Nanobody substitutions against a Cloacibacillus substrate-binding protein

The target is a substrate-binding periplasmic protein from an uncultured Cloacibacillus species. Its site combines a helical surface with neighbouring strands and loops, and the binder is a nanobody of 126 residues.

Target sequence: MKRFFAAIAAALTLFAAGGAEAAALRVGTDADFQPYEYYREGDGAFTGFDVELMEELAKLMGYDGVEFVEVSFHDLLGGLNEDKYDAAIAALIVTAERRHEADFSVPYAEDHTVTVTVTGRAAPVGKNMKTVTEKGTTHMVFAQQNYAQQGEIIVADNIKQAVDLIFAGKAGRAVTSKLSARYLIENVYDGRLVITSEDGVAQPLAIAVRKGNAELLDKINDALARYKESGAYDKLYAKYFGADK

Starting nanobody: QVQLVESGGGLVQAGGSLRLSCAASGLTYWLYSMAWFRRAPGKEREFVAAIWLFFGTTNYADSVKGRFTISRDHAKNTVSLQMNSLRPEDTAVYYCAAVHLFSFIILTEEEEYDYWGQGTRVTVSA

Structure prediction before any mutation:
Amino acid sequence: MKRFFAAIAAALTLFAAGGAEAAALRVGTDADFQPYEYYREGDGAFTGFDVELMEELAKLMGYDGVEFVEVSFHDLLGGLNEDKYDAAIAALIVTAERRHEADFSVPYAEDHTVTVTVTGRAAPVGKNMKTVTEKGTTHMVFAQQNYAQQGEIIVADNIKQAVDLIFAGKAGRAVTSKLSARYLIENVYDGRLVITSEDGVAQPLAIAVRKGNAELLDKINDALARYKESGAYDKLYAKYFGADK
Amino acid sequence: QVQLVESGGGLVQAGGSLRLSCAASGLTYWLYSMAWFRRAPGKEREFVAAIWLFFGTTNYADSVKGRFTISRDHAKNTVSLQMNSLRPEDTAVYYCAAVHLFSFIILTEEEEYDYWGQGTRVTVSA
Repeated sequence: MKRFFAAIAAALTLFAAGGAEAAALRVGTDADFQPYEYYREGDGAFTGFDVELMEELAKLMGYDGVEFVEVSFHDLLGGLNEDKYDAAIAALIVTAERRHEADFSVPYAEDHTVTVTVTGRAAPVGKNMKTVTEKGTTHMVFAQQNYAQQGEIIVADNIKQAVDLIFAGKAGRAVTSKLSARYLIENVYDGRLVITSEDGVAQPLAIAVRKGNAELLDKINDALARYKESGAYDKLYAKYFGADK
Repeated sequence: QVQLVESGGGLVQAGGSLRLSCAASGLTYWLYSMAWFRRAPGKEREFVAAIWLFFGTTNYADSVKGRFTISRDHAKNTVSLQMNSLRPEDTAVYYCAAVHLFSFIILTEEEEYDYWGQGTRVTVSA
């Protein structure tokens, strides 16, 4: 028993370095933000840009894949400190407030806040124009800062609900992610929505880890660099968002 | 150890063009932001242009927008500055700078950059 376990422990140590089956990387997410992470219509597959990216990074890091743990967006960063998962990815825009709760990788994508209206609808006038945005997002903060004096800010649970409200005439505009809006315009609404303005401030998306987990953070950053170097990042980006420019 | 080496400076007439290059070594290219700064005679060093190497996202000082283009070439580990429609006030020593992406915005302040080249002189004659 001891000689067998000592040989297995030495072999498992060697196999962990060169031959033992690796564990999955545990990753928290909020699967309600198309096309970053969502359940595909038809087959119900869990997919998206963030899902495929994290799976490829985990492979480069030597993991046997990713175990996604679904939590609400509000609980996402707290779950790192509760050891529910090792990393989190959910189209997380890095903010000063969020940096108090987690450490972040180098950015893996860049997004913007946009204003979206129904194609061909007359420009809003007066102080009665309602604006819809998504709960708990930087886009909600933008909408509150820029549109609150022009009418009510309606808070939706997600982008689909927000878009439904502007089609129903319950709001005159939606304020949301540029990349999500472009995807929805092209793939879901067949050009019946249009982006009317864009905030000029780039908003970096990054992968979160528990504060102080420098080892995992360094591995994620290295994997991102290697994924970009291979050309695979640009192919994945184009798959979801089109070729940049 | 990160090293930055500028080249391409020289004398050019107003209205002309010049291309600067910055060769970078000792860094993981995709994990850095790089920038050009300049110092005109008797003036403080000022921001010209920056690029996030991973995304290709750029930022420019207002004084150079539409005339200057920062670009990356990963195969050569370089960043370049194409300077068109040059004016005498563009006369300066041009410096390449780099920083690891601990910042989540494109940095325009010289104090934010950790690595600097020695500079290359550009003179634009009237």

The helical part of the site includes target Asn221, Leu224, Ala225, Lys228, Glu229 and Tyr233. Nearby lie a loop and strand running from Ser105 to Glu110, along with Val94, Arg99 and Pro204. Numbering is sequential along each chain and follows no antibody scheme.

All structures and binding effects here are computed, not measured. Each round compares one substitution in the binder with the template, the best design so far.

1. What does Trp30Ser do in CDR1? Prediction: a large loss. In the template, Trp30 lies against target Ala225, Lys228 and Glu229 and hydrogen-bonds to Glu229. The variant has no reliable modelled placement. Serine can form hydrogen bonds, but is probably too small to cover this helical surface.

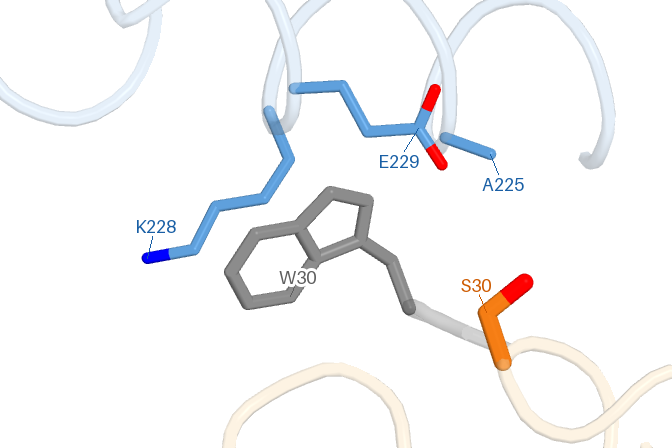
Trp30Ser, with the old side chain in gray, the new one in orange, and target Ala225, Lys228 and Glu229 in blue. These views use one predicted model apiece and draw its polar contacts as dashes; the text follows the consensus of the predictions, so the two can differ.

2. How does Phe54Tyr fare in CDR2? Prediction: it comes out far behind. Phe54 rests against target Lys228 and Tyr233, and a backbone hydrogen bond links it to Lys228. With tyrosine, the complex becomes uncertain. The only addition is a hydroxyl, which may lack room or a polar partner.

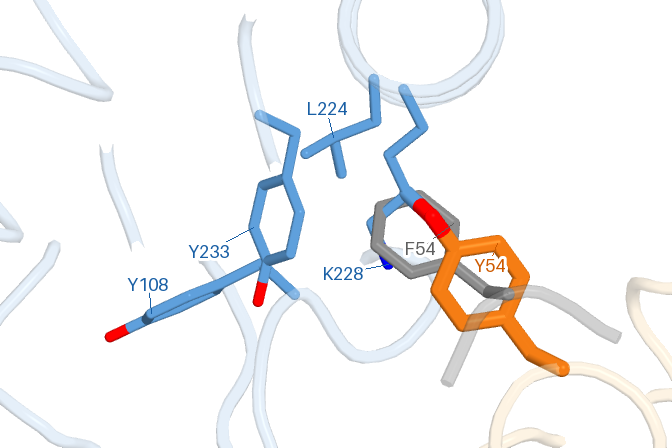
Phe54Tyr with target Tyr108, Leu224, Lys228 and Tyr233.

3. What about Phe54Ile at the same position? Prediction: a large loss. No dependable arrangement emerges to replace the ring's contacts with target Lys228 and Tyr233. Isoleucine is nonpolar but branched, which suggests that shape matters here as well as hydrophobicity.

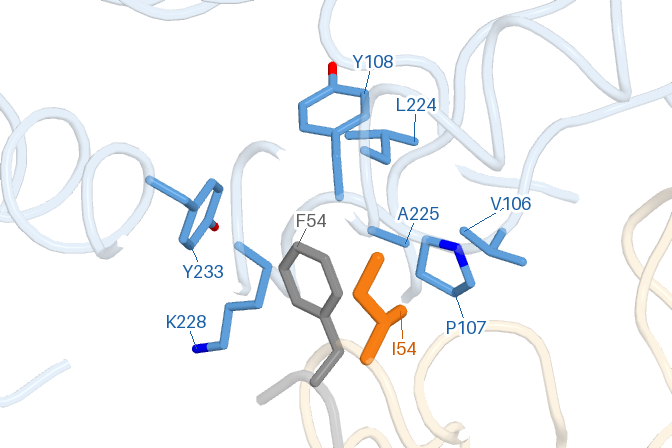
Phe54Ile amid target residues including Tyr108, Leu224, Lys228 and Tyr233.

4. What follows when Trp30Lys puts a positive charge in CDR1? Prediction: the variant falls far behind the template. Lysine could in principle pair with target Glu229, but the binder's placement is unresolved. A flexible chain probably cannot replace the broad indole ring, and target Lys228 may repel it.

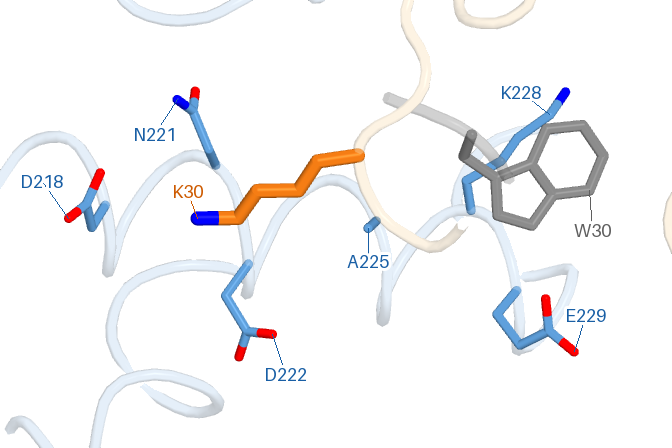
Trp30Lys laid onto the template's pose, near target Ala225, Lys228 and Glu229.

5. Does the isomer swap Leu31Ile matter in CDR1? Prediction: it brings a large loss. Leu31 sits against target Val106, Asn221 and Ala225, bridging loop and helix. The variant gives no trustworthy complex to inspect, though branching closer to the backbone may spoil that fit.

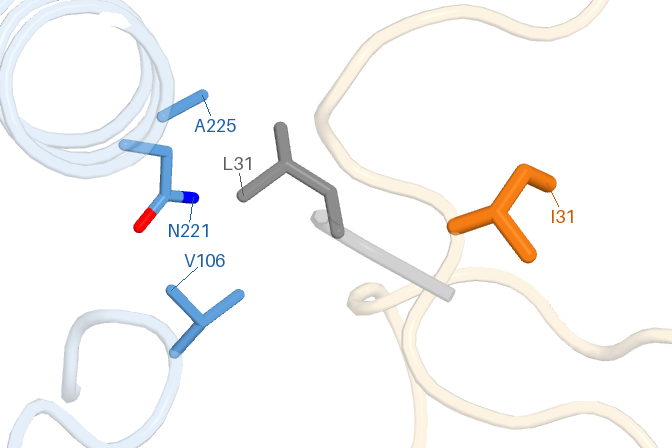
Leu31Ile laid onto the template's pose, with target Val106, Asn221 and Ala225.

6. How does CDR2 respond to Thr57Tyr? Prediction: the design comes out far behind. Thr57 both presses against target Glu110 and hydrogen-bonds to it. Tyrosine keeps the contact but loses the bond, plausibly because its hydroxyl sits too far from the backbone to meet the carboxylate.

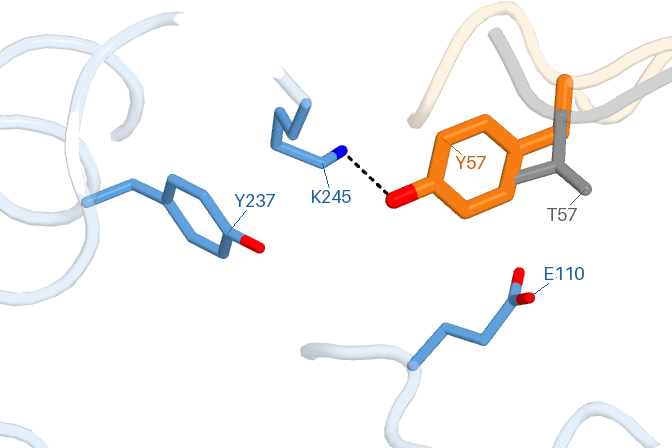
Thr57Tyr with target Glu110, Tyr237 and Lys245.

7. What is the effect of Phe102Tyr in CDR3? Prediction: essentially no change, so the template stays. Phe102 only grazes target Arg99, whereas Tyr102 has a backbone hydrogen bond with it. Meanwhile, binder Phe104 loses contact with target Val94, and the two changes may cancel.

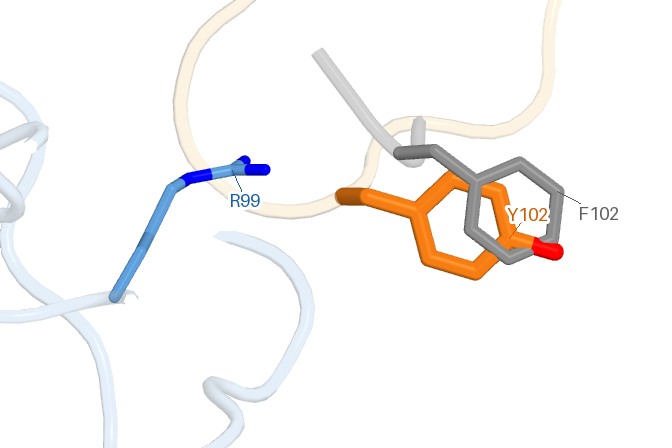
Phe102Tyr beside target Arg99.

8. Where does Thr57Asn, a polar exchange in CDR2, leave the design? Prediction: behind the template. Asparagine preserves the hydrogen bond to target Glu110 but gives up threonine's packing there. Together with the larger loss for tyrosine, this suggests that threonine suits the position by supplying both.

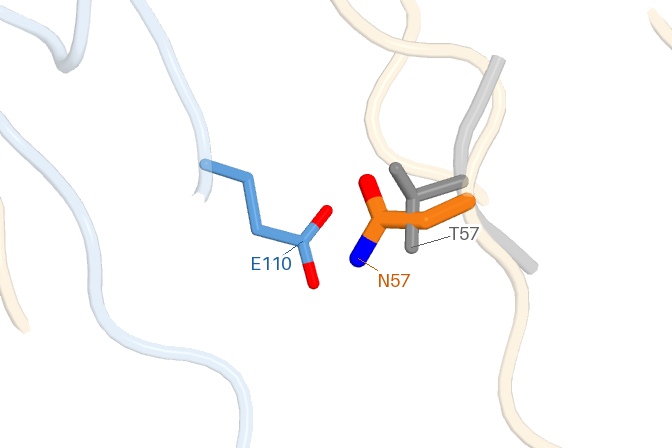
Thr57Asn beside target Glu110.

9. How does Trp30Arg perform in CDR1? Prediction: a large loss. Arginine offers a flat end group and hydrogen-bond donors, yet the model cannot place the binder with any certainty. Those features seem insufficient to replace tryptophan across target Ala225, Lys228 and Glu229.

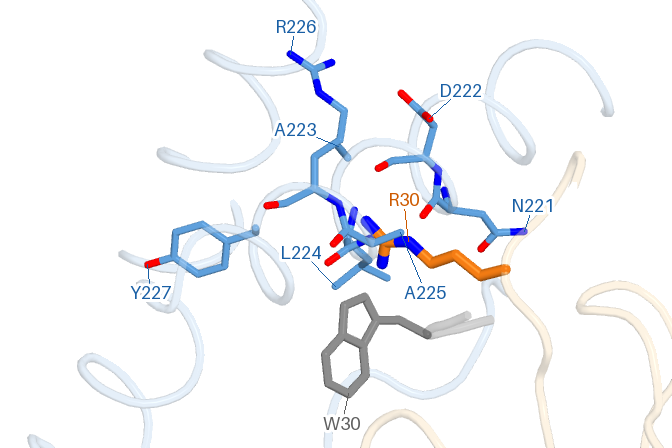
Trp30Arg laid onto the template's pose, along target residues Asn221 to Tyr227.

10. What happens with the opposite charge, Trp30Asp? Prediction: it comes out far behind. Again, no reliable complex results. Aspartate is short and could be repelled by target Glu229, but the losses with neutral and positive replacements point to the missing ring as the shared cause.

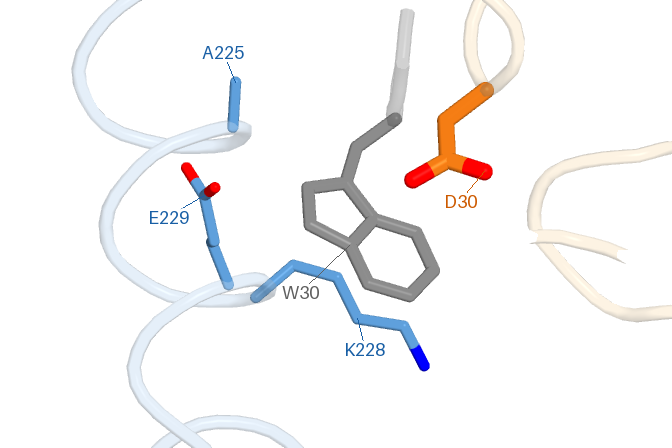
Trp30Asp with target Ala225, Lys228 and Glu229.

11. What does Phe104Leu change in the binder's CDR3? Prediction: the variant is about level with the template and is not kept. Binder Phe104 contacts target Val94, Arg99, Pro107, Pro204 and the target's own Phe104. Leucine instead meets target Thr95 and Ala96, while binder Phe55 gains contact with target Glu110. The new packing may compensate for the old.

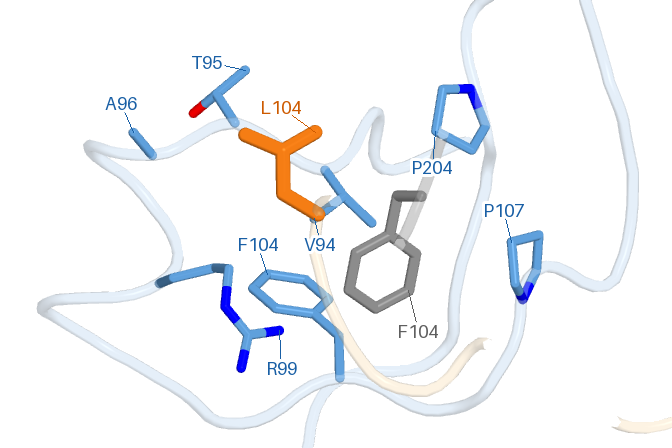
Binder Phe104Leu with target Val94, Thr95, Ala96, Arg99, Phe104, Pro107 and Pro204.

12. And Phe104Ser at that same binder position? Prediction: no appreciable change, leaving the template as it is. Serine merely brushes target Arg99, and the ring's broad packing disappears. Apparently phenylalanine contributes less here than its contacts would suggest.

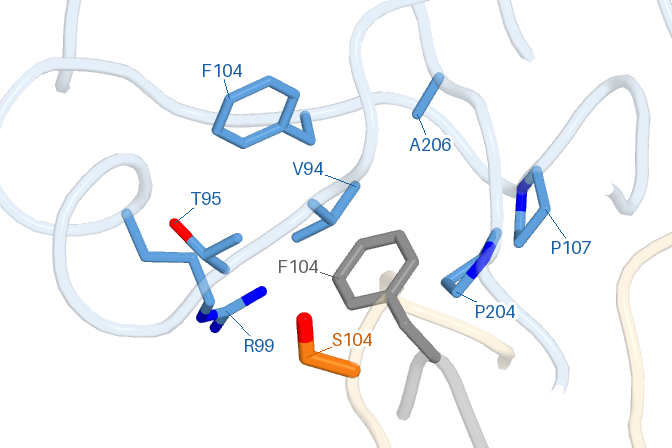
Binder Phe104Ser among target residues including Val94, Arg99, Pro107 and Pro204.

13. What comes of Trp52Gly in CDR2? Prediction: a large loss. Trp52 lies against target Pro107 and Pro204, while glycine makes no lasting contact. The binder shifts, its Leu101 leaving target Val106 as its Phe55 reaches target Glu110. Removing the side chain entirely may leave the loop too flexible or poorly supported.

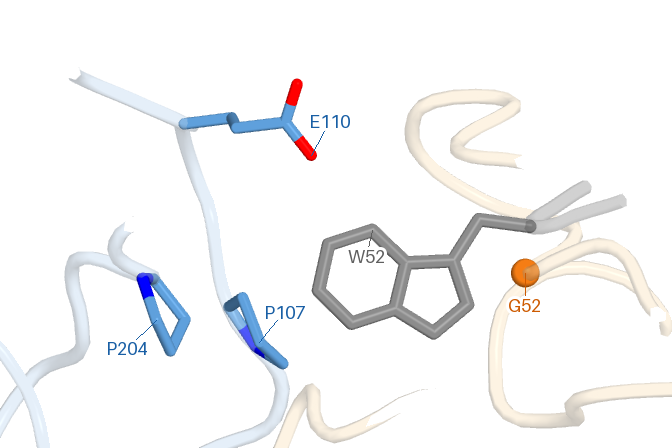
Trp52Gly with target Pro107, Glu110 and Pro204.

14. How does Phe102Glu, which adds a negative charge to CDR3, compare? Prediction: a gain, and Glu102 enters the template. The residue trades a glancing contact with target Arg99 for equally light ones with target Phe104 and Ser105. Binder Phe55 picks up target Glu110, while binder Phe104 loses target Val94 and Pro204. These contacts do not clearly explain the gain, though a polar side chain may suit a position so loosely engaged.

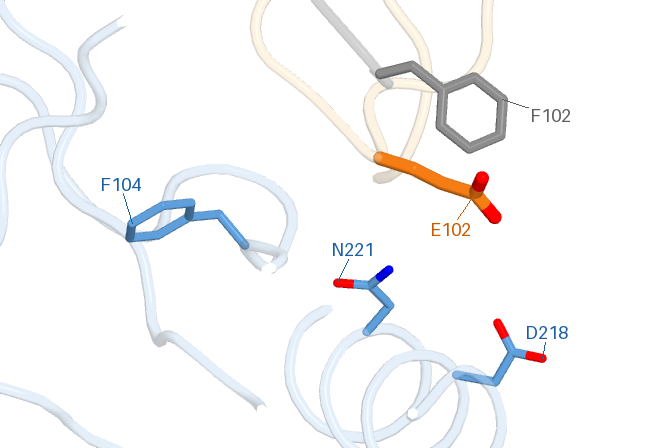
Phe102Glu with target Phe104, Asp218 and Asn221.

15. What does Trp52Ile do in CDR2 of this template? Prediction: it comes out ahead and is carried forward with Glu102. Isoleucine gives up tryptophan's contacts with target Pro107 and Pro204 and has no persistent ones of its own. The binder shifts, bringing its Phe104 against target Pro107, Glu110 and Ala202. Binder Phe54 loses target Leu224, and target Glu110 loses its packing with Phe55 and its hydrogen bond with Thr57. Given the glycine result, isoleucine may provide enough bulk to support the loop while allowing a fit that tryptophan hinders.

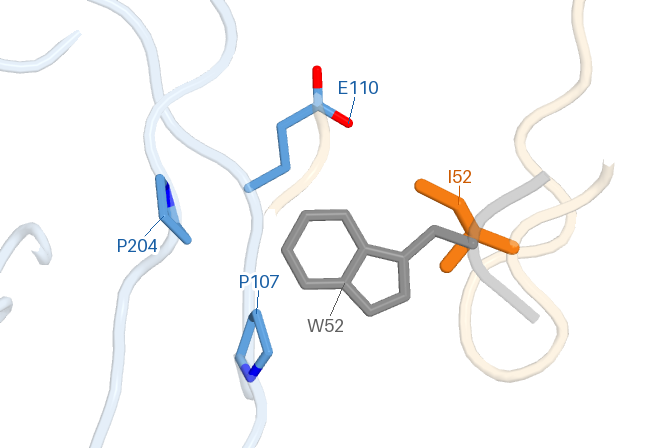
Trp52Ile with target Pro107, Glu110 and Pro204.

16. How does Phe104Tyr fare in the binder's CDR3? Prediction: a gain, so Tyr104 joins the template. Before the substitution, binder Phe104 touches target Pro107, Ala109, Glu110, Ala202 and Pro204. Tyrosine lies against target Arg99 instead. Binder Phe55 regains its packing with target Glu110, Thr57 recovers its hydrogen bond there, and binder Ser103 meets target Val94. The more polar ring may suit arginine, and its move may free room for these neighbours.

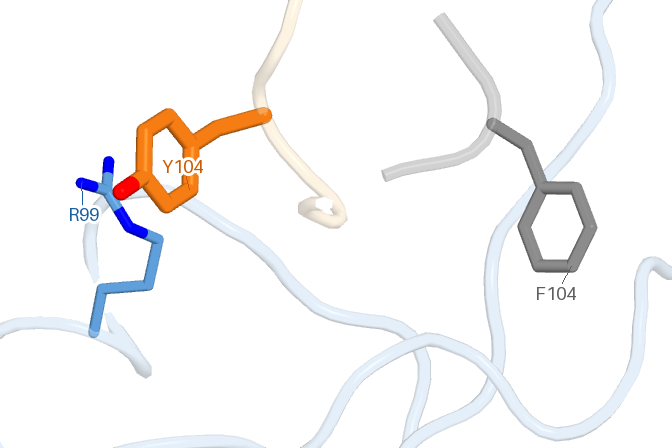
Binder Phe104Tyr beside target Arg99, with the old binder laid onto the new pose.

17. What is the effect of Phe54Ala in CDR2? Prediction: the variant comes out far behind, and Phe54 stays. In this template the ring nestles against target Leu224, Lys228 and Tyr233, with the backbone hydrogen bond to Lys228 intact. Alanine leaves the binder's placement uncertain, probably because a methyl group cannot fill the ring's space.

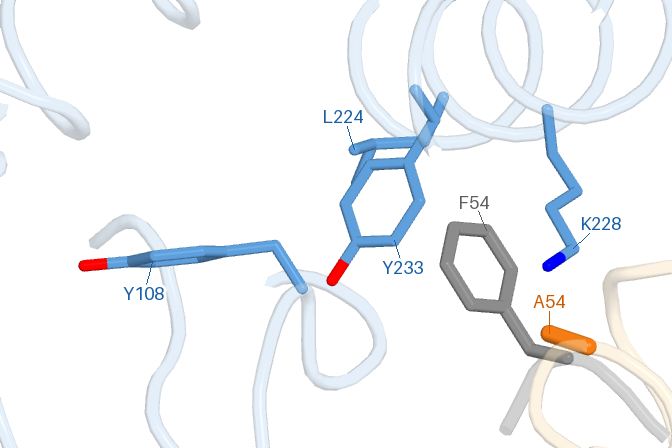
Phe54Ala laid onto the template's pose, with target Tyr108, Leu224, Lys228 and Tyr233.

The best design overall is the template from round 16, carrying Trp52Ile, Phe102Glu and Phe104Tyr. It comes out far ahead of the starting nanobody in the prediction, and its interface is modelled with confidence.

Final nanobody: QVQLVESGGGLVQAGGSLRLSCAASGLTYWLYSMAWFRRAPGKEREFVAAIILFFGTTNYADSVKGRFTISRDHAKNTVSLQMNSLRPEDTAVYYCAAVHLESYIILTEEEEYDYWGQGTRVTVSA

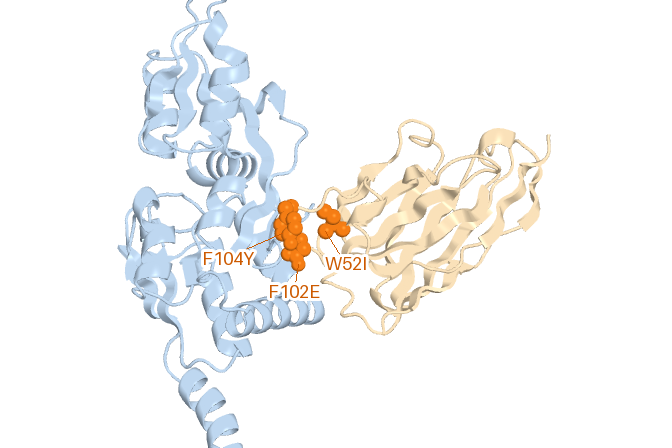
The whole final complex, with the target in pale blue, the binder in pale orange, and binder side chains Ile52, Glu102 and Tyr104 as orange spheres.

Against this target, the predictions favor closely fitted hydrophobic side chains along the helical surface. Binder Trp30 covers target Ala225, Lys228 and Glu229, Leu31 bridges target Val106 and the helix, and Phe54 supplies a plain aromatic ring beside target Leu224 and Tyr233. At binder position 57, they favor threonine, which can both touch and hydrogen-bond to target Glu110. Binder Phe55 and Leu101 add packing around target Pro107, and framework His74 hydrogen-bonds to target Glu229, although no round tests these residues.

Elsewhere in the binder, the predictions favor medium-sized, nonpolar isoleucine at 52, glutamate at the lightly engaged 102, and tyrosine at the otherwise tolerant 104, tested only with the other two in place. They argue against small or charged residues at 30, isoleucine at 31, glycine at 52, a smaller or hydroxylated side chain at 54, and replacements at 57 that keep only half of threonine's role.